Nanobody changes at the surface of a VbhA domain protein

Target, an antitoxin VbhA domain-containing protein from Paenibacillus: MAVKKTLKTEARSISAPRYALDELETHAKELFEVRAEVLAGAMYGADGELFTVTEVKERIQQFMKAKVD

Starting nanobody (VHH): QVQLVESGGGLVQAGGSLRLSCAASERISDFVYTGWFRQAPGKEREFVAAINMSGSKTDYADSVKGRFTISRDNNKNTISLQMNSLKPEDTAVYYCAASLDIYARGREERYDHWGQGTQVTVSS

Here is the predicted structure of the unmutated complex.
């Protein structure tokens, strides 16, 4: 799989790895301390097939805020 | 550009304790793994300890289990290594490292960001 770049990583030839949601869901508790269902809910309707850990972490945080009064 | 800076190294007698700190220019909670490696003169760099993104998982080399404790302080944006019961064979340059790879754990080749190191010397 070719390394996907962002504008800010091109200067260093370093890019964050991207993963499919089902792979990240396998590690949901270890990575994010949430159940797989929370991860799936947070990522529902997300554009694309591959995500960085940081993108998913941010979406989970937003999702958890929306569920708290 | 991520920068990692180690501190807390020095000279200590065998059986003593030392606490290393690693400060990061980016938020440490944004890395999947952060950890410590060490290199003694004439030897290959080896894994010491790592802590994952959530702080829920820690890994240690067998040679340091029970003596060293890795911890994270998100308020100070630092990772620390508490080293107790130090032995002369713990003498090395200690490096802080960070990775965005969910499979990094103790695998040196999966760490992309490294500090310059801090010397720890344990006298007998």
């Amino acid at each position: 799989m070719a390394v996907k770049k962002t504008l800010k990583t091109e200067a260093r030839s370093i890019s964050a790895p991207r993963y499919a949601l089902d792979e990240l869901e396998t590690h949901a508790k270890e990575l994010f301390e949430v159940r797989a269902e929370v991860l799936a809910g947070a990522m529902y309707g997300a554009d694309g097939e591959l995500f960085t850990v940081t993108e998913v972490k941010e979406r989970i945080q937003q999702f958890m805020k929306a569920k708290v009064d | 550009q991520v920068q990692l800076v180690e501190s807390g190294g020095g000279l200590v007698q065998a059986g003593g304790s030392l606490r290393l700190s690693c400060a990061a220019s980016e938020r440490i909670s944004d890395f999947v793994y952060t950890g410590w490696f060490r290199q003694a003169p004439g030897k290959e760099r080896e894994f010491v300890a790592a802590i994952n993104m959530s702080g829920s998982k820690t890994d240690y080399a067998d040679s340091v289990k029970g003596r060293f404790t890795i911890s994270r302080d998100n308020n100070k944006n630092t990772i620390s290594l508490q080293m107790n019961s130090l032995k002369p064979e713990d003498t090395a340059v200690y490096y802080c490292a960070a990775s965005l790879d969910i499979y990094a754990r103790g695998r040196e080749e999966r760490y992309d960001h490294w500090g310059q190191g801090t010397q720890v010397t344990v006298s007998s």

The site is mostly helical. It combines the target's nonpolar L31, F32 and V53 with polar E23, H27, E30 and K57, beside a loop carrying P17 and Y19. All three binding loops of the nanobody, CDR1 to CDR3, reach it. Residues are numbered sequentially along each chain, without an antibody numbering scheme.

Every structure and outcome here is computed, and none comes from an experiment. Each variant is made from the template, meaning the best design so far.

1. What does M53I+S54L+L100D do? In CDR2, M53 rests against target V53 and K57, while S54 touches target E33 and hydrogen-bonds to the E30 backbone. L100 in CDR3 touches target A16. Predicted affinity is about unchanged, and the starting design remains the template. I53 now meets target L31 and K57, L54 lies along target L31, F32 and E33, and D100 touches target P17 and forms a salt bridge with R12. These contacts may only offset the lost hydrogen bond.

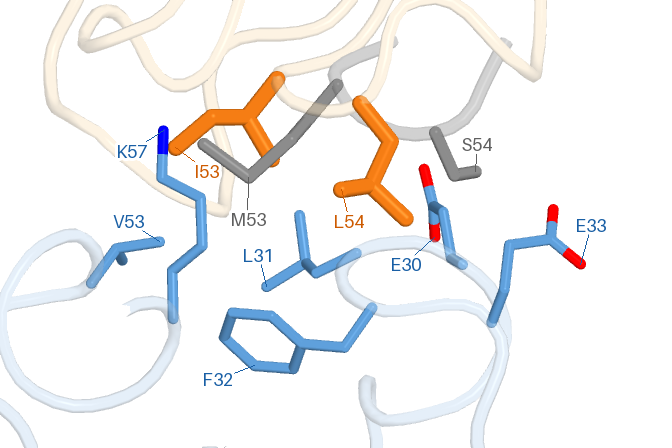
S54L and M53I near target L31, F32 and K57, with old side chains gray, new ones orange and target residues blue. Dashes in these pictures mark polar contacts in a single prediction; a bond that most other predictions lack is treated as absent in the text.

2. How does N52S+K57T+L100D fare? CDR2 residues N52 and K57 both contact target E30, and L100 touches target A16. The combination is expected to help and becomes the template. S52 keeps the hydrogen bond to the target E30 backbone, T57 lies against that residue, and D100 again reaches target R12 and P17. Binder S54 gains a backbone hydrogen bond with target L31. Smaller side chains may let CDR2 settle closer, though no single change can be credited.

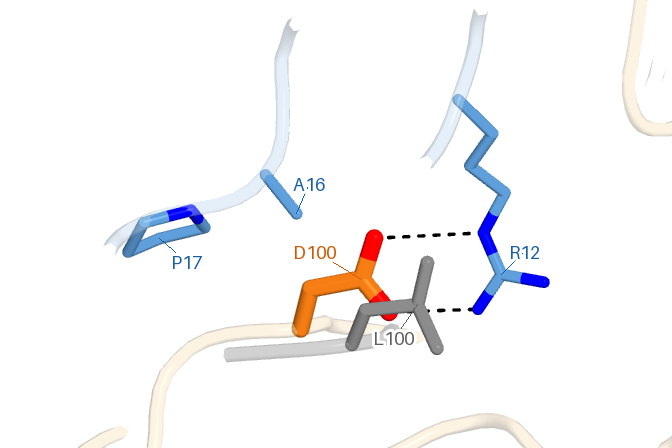
L100D beside target R12, A16 and P17.

3. What follows from V32M+R105H? V32 in CDR1 sits against target V53, and R105 in CDR3 grazes target E30. Predicted affinity falls sharply. No reliable bound arrangement emerges, so new contacts are unknown. Methionine may be too long for the valine's space, or the acidic target patch may favor arginine's charge.

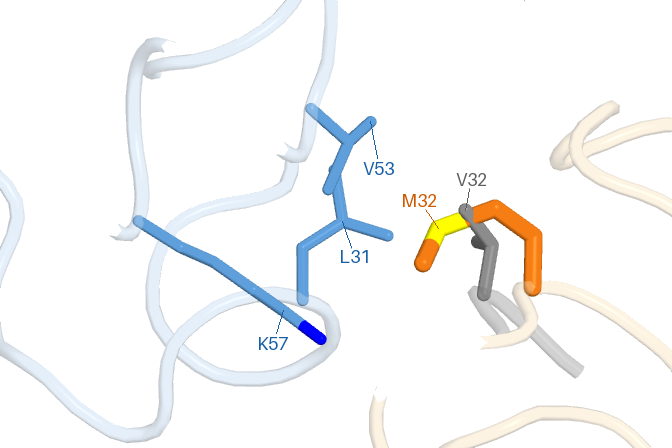
V32M with target L31, V53 and K57.

4. What about F31D+V32S+Y103F? CDR1 residues F31 and V32 touch target R12 and V53 respectively, while Y103 in CDR3 hydrogen-bonds to target E23 and leans on H27. This is a large predicted loss, with no dependable model of the complex. Phenylalanine lacks tyrosine's hydroxyl and serine offers less nonpolar surface than valine, and either could matter.

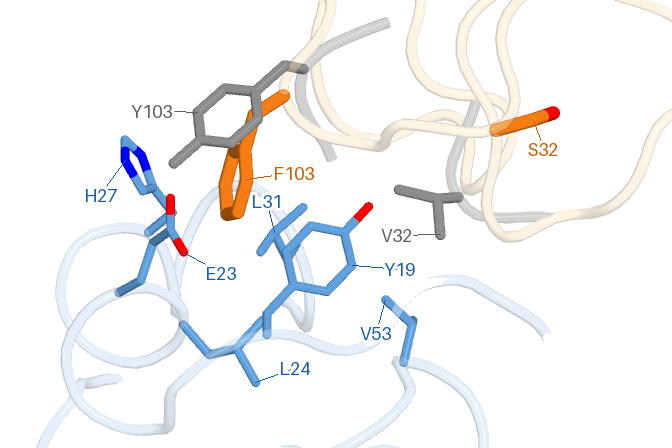
Y103F and V32S with target E23, H27 and V53.

5. How does F31W+D101F compare? Binder F31 lies against target R12, and D101 in CDR3 brushes target Y19. The modelled interaction gets weaker. W31 finds no lasting contact, F101 only skims target P17 and Y19, and binder T57 no longer rests on target E30. The added aromatic bulk seems to find little to cover.

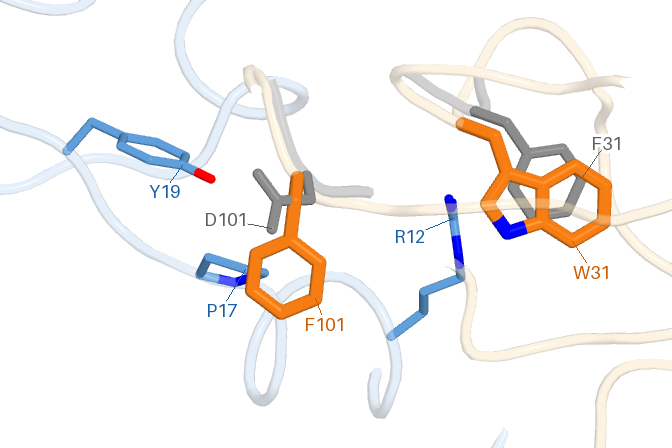
D101F and F31W near target R12, P17 and Y19.

6. What happens with F31L+M53I+H113D? Binder F31 touches target R12, M53 touches target V53 and K57, and H113 in CDR3 has no steady partner. The set is predicted to be advantageous and is carried forward. I53 sits against target L31 and V53, while binder L31 and D113 make no stable target contact. Branched isoleucine may suit that nonpolar patch, but its effect is not isolated. The predicted gain comes despite losing binder E26's salt bridge to target R12 and S54's backbone bond to target L31.

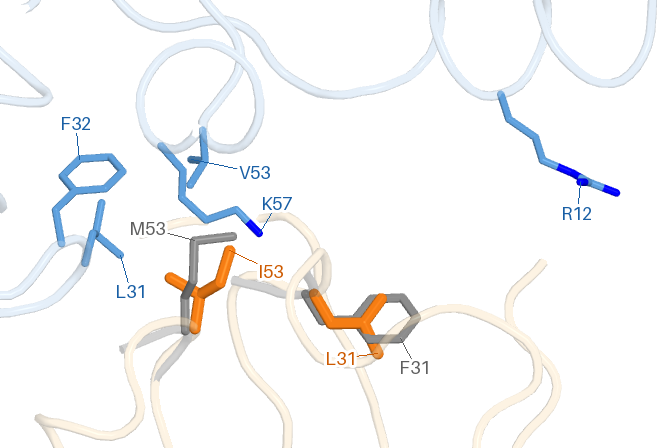
M53I and F31L with target R12, L31 and V53.

7. Where does S54L+D112G lead? Binder S54 hydrogen-bonds to the target E30 backbone and touches target L31, F32 and E33, whereas D112 in CDR3 has no lasting target contact. Predicted affinity rises, making this the template. L54 lies against target F32 and K57, and binder T57 now bonds to the E30 backbone. Leucine may add nonpolar contact while threonine replaces the lost bond. S54L was also in the neutral first variant, so its surroundings or D112G may matter.

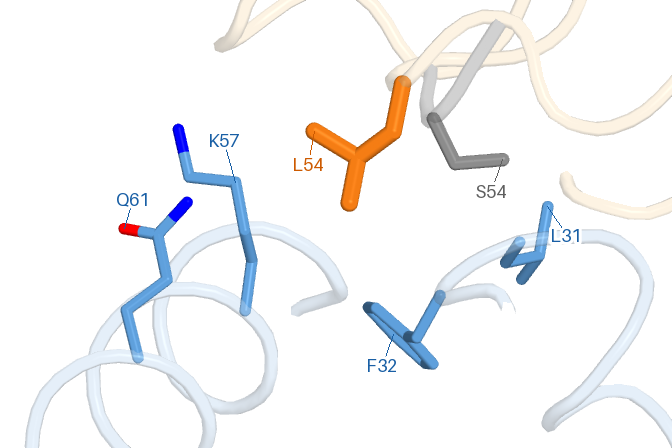
S54L near target F32 and K57, with the old binder overlaid on the new pose.

8. What is the effect of I102L+Y103D? In CDR3, I102 touches target Y19, H27 and L31 and bonds to Y19 through its backbone, while Y103 engages target E23 and H27. The pair is predicted to be severely damaging. L102 touches target Y19, E23 and H27, its backbone bond shifting to H27, and D103 also bonds to H27. Losing the bonds to Y19 and E23 is a likely cost, and aspartate may be repelled by E23.

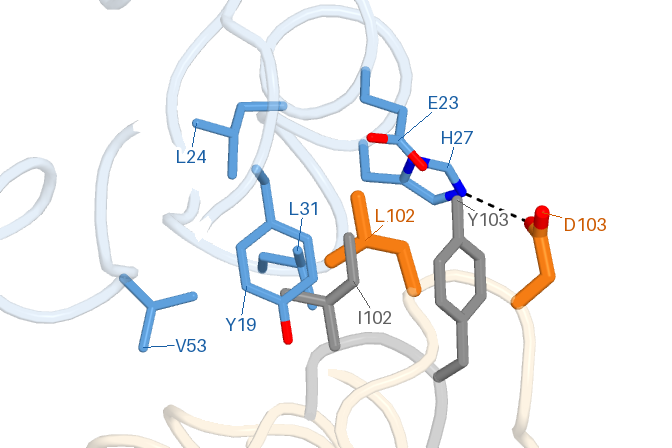
I102L and Y103D among target Y19, E23, H27 and L31.

9. What comes of S29R+D101W+I102L? The backbone of S29 in CDR1 bonds to target K57, D101 grazes target Y19, and I102 contacts target Y19, H27 and L31. The modelled interaction gets much weaker, and the binder's placement is uncertain. Two bulky replacements may crowd the loops, or leucine may fit poorly at 102.

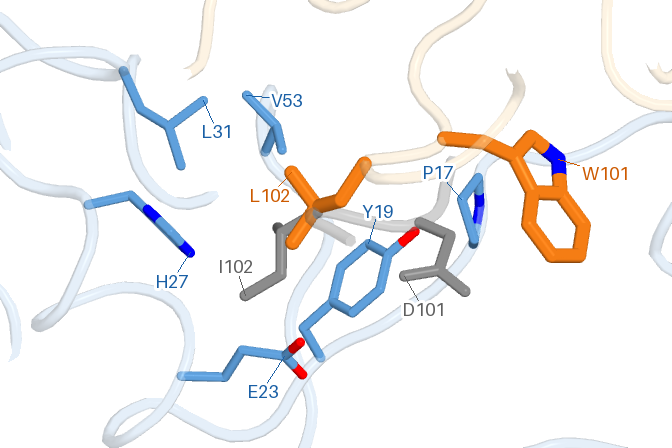
I102L and D101W near target P17, Y19 and H27.

10. How does R27K+D30F+Y103H turn out? In CDR1, R27 lies near the similarly charged target K57, while D30 forms a salt bridge with that lysine, close to target E58. Binder Y103 engages target E23 and H27. These changes are expected to hurt considerably. K27 has no steady contact, F30 touches target T54, and H103 bonds to E23 without tyrosine's packing. The missing salt bridge and ring contacts probably outweigh any relief of charge repulsion.

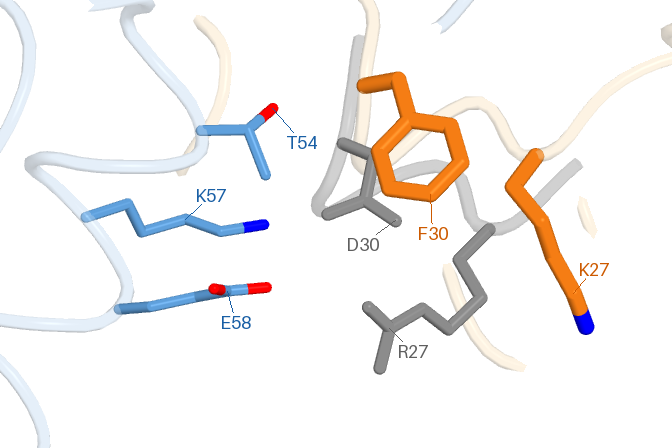
D30F and R27K beside target T54, K57 and E58.

11. What does Y33A+S56R+D101E bring? Y33 in CDR1 hydrogen-bonds to target E30, S56 in CDR2 bonds to the backbone of target K29 and E30, and D101 skims target Y19. The predicted loss is large, and no clear binding position emerges. Alanine cannot supply tyrosine's bond, and arginine may not fit where serine approaches the backbone.

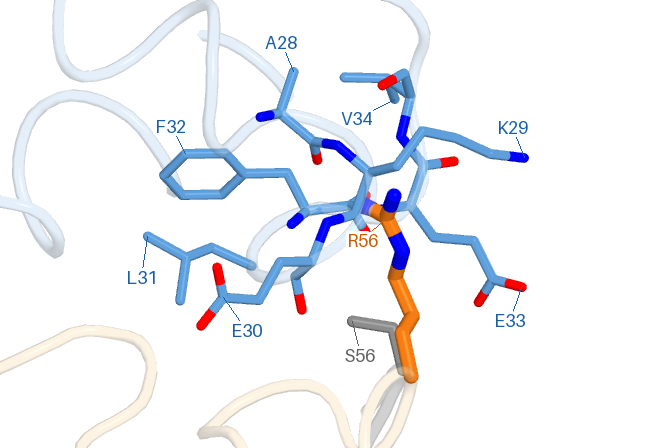
S56R near target K29, E30 and E33, with the variant overlaid on the template's pose.

12. And D100M+I102H? Binder D100 now just rests on target P17, while I102 contacts target Y19, H27 and L31. Predicted affinity falls steeply, leaving no trustworthy contacts to inspect. A polar histidine ring may suit isoleucine's largely nonpolar niche poorly, though methionine could contribute.

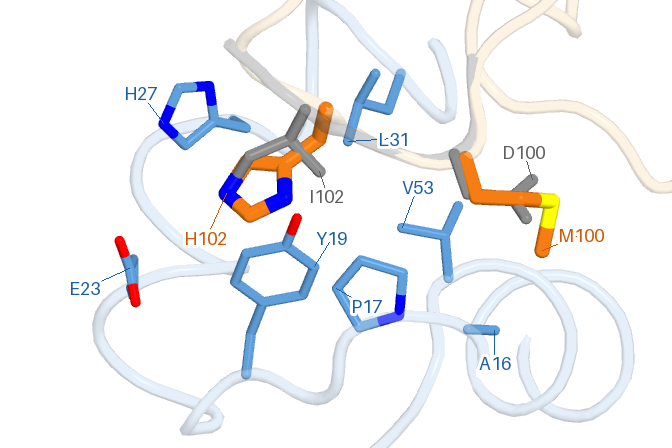
I102H and D100M near target P17, Y19 and L31, overlaid on the template's pose.

13. What results from Y33L+T57S+Y103F? Binder Y33 and T57 both hydrogen-bond to target E30, and Y103 to target E23. The trio is predicted to be highly damaging. The complex is too uncertain to read, but removing two tyrosine hydroxyls that face glutamates is a plausible cause.

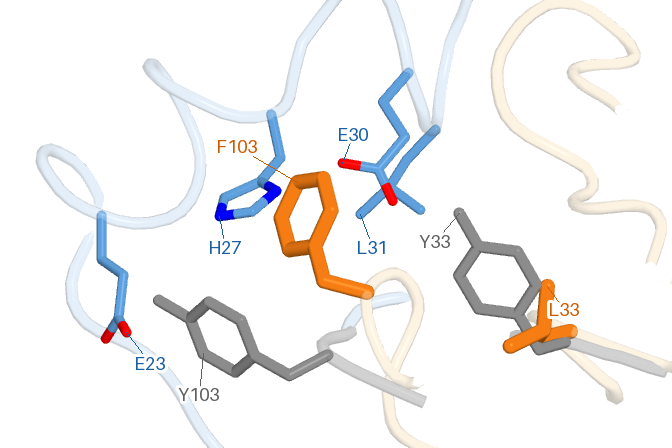
Y103F and Y33L near target E23 and E30, overlaid on the template's pose.

14. How does D30S+Y33R+Y103F perform? The original residues pair with target K57, E30 and E23 respectively. The modelled interaction becomes far weaker, with no settled arrangement. Arginine could in principle pair with E30, but any such benefit apparently fails to cover a lost negative charge and two lost tyrosine hydroxyls.

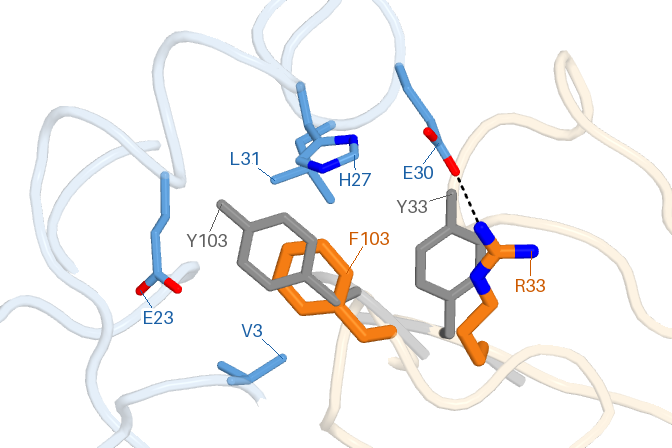
Y103F and Y33R with target E23, H27 and E30.

15. What happens under L54S+T57V+Y103F? Binder L54 touches target F32 and K57, T57 bonds to the target E30 backbone, and Y103 bonds to target E23. A large predicted loss follows, and the binder cannot be placed reliably. Valine and phenylalanine roughly preserve shape but lack hydroxyls, while serine gives up nonpolar surface, so all three may contribute.

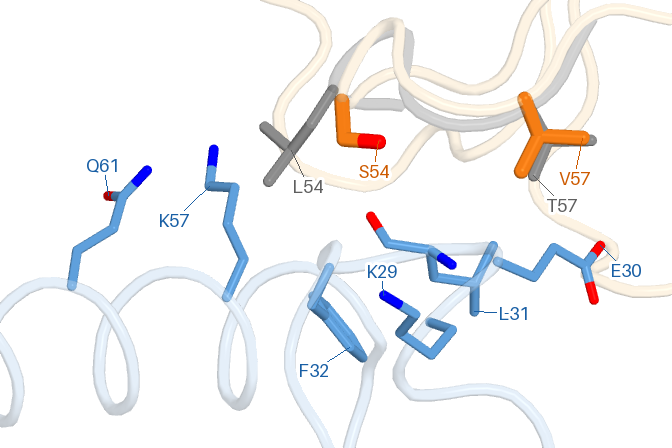
L54S and T57V near target E30, F32 and K57, overlaid on the template's pose.

16. What does L54I+T57K+I102Y do? Binder L54 meets target F32 and K57, T57 meets target E30, and I102 meets target Y19, H27 and L31. The set is expected to hurt badly, and its contacts are unresolved. Tyrosine may be too large at 102. Lysine at binder position 57 was accommodated in the starting design, but may suit the altered CDR2 less well.

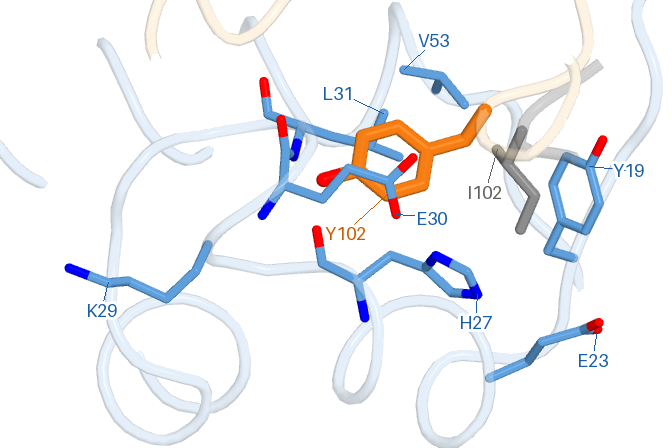
I102Y among target Y19, H27 and L31, overlaid on the template's pose.

17. What about S29D+D30S+I53Y? Binder S29 and D30 both engage target K57, and I53 touches target L31 and V53. Predicted affinity drops a long way, with no credible bound structure. Moving the aspartate one position may break the salt bridge, and tyrosine may overfill the nonpolar patch.

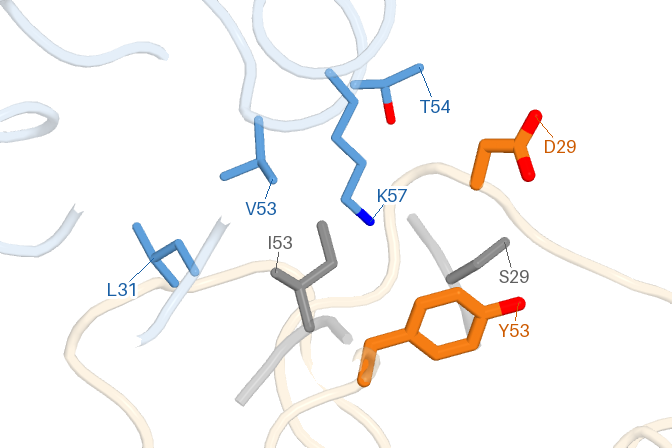
I53Y and S29D with target L31, V53 and K57.

18. How does T57S+D101N+I102L fare? Binder T57 contacts target E30, D101 brushes target Y19, and I102 lies against target Y19, H27 and L31. Though conservative, the changes are predicted to be very damaging. No reliable contacts are available to explain this. Every variant containing I102L fares poorly, hinting that isoleucine's branching matters, but that change is never made alone.

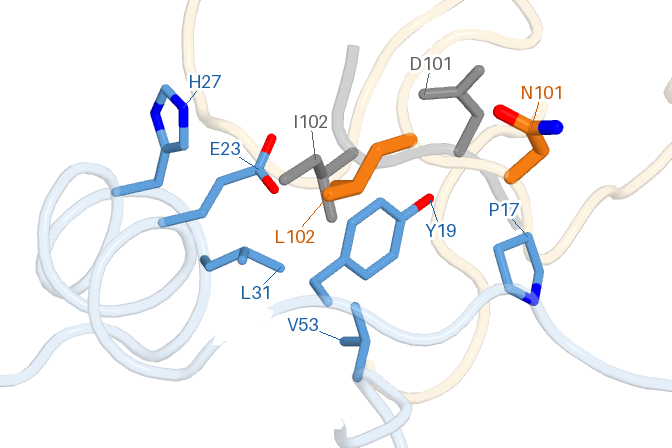
I102L and D101N near target Y19, H27 and L31.

The best design overall is variant 7, carrying F31L+N52S+M53I+S54L+K57T+L100D+D112G+H113D. Its predicted affinity is far above the starting design's, and its interface is modelled with confidence.

Final sequence: QVQLVESGGGLVQAGGSLRLSCAASERISDLVYTGWFRQAPGKEREFVAAISILGSTTDYADSVKGRFTISRDNNKNTISLQMNSLKPEDTAVYYCAASDDIYARGREERYGDWGQGTQVTVSS

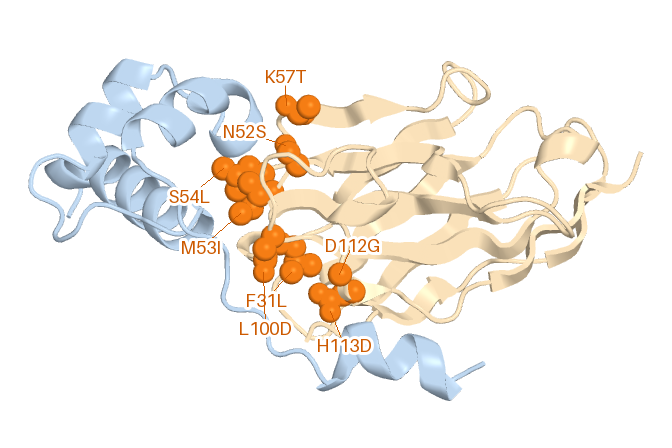
The final complex, with the target pale blue, the binder pale orange and side chains that differ from the start as orange spheres.

The predictions favor a CDR2 with small hydroxyl-bearing residues, S52, S56 and T57, that bond to the target backbone around E30. Beside them, they favor medium-sized nonpolar side chains: I53 against target L31 and V53, and L54 against target F32 and K57. In CDR1, the preferred pattern is an acidic D30 and the S29 backbone facing target K57, a compact V32 on target V53, and Y33 bonding to target E30. In CDR3, D100 rests on target P17, branched I102 fits among target Y19, H27 and L31, and Y103 offers both a ring and a hydroxyl to the patch at target E23 and H27.

The predictions argue against replacing binder I102 or the tyrosines at 33 and 103, removing the charge at 30, or adding bulk at 32, 53 or 56. Because the changes always come in groups, support for this overall pattern is firmer than for any one residue.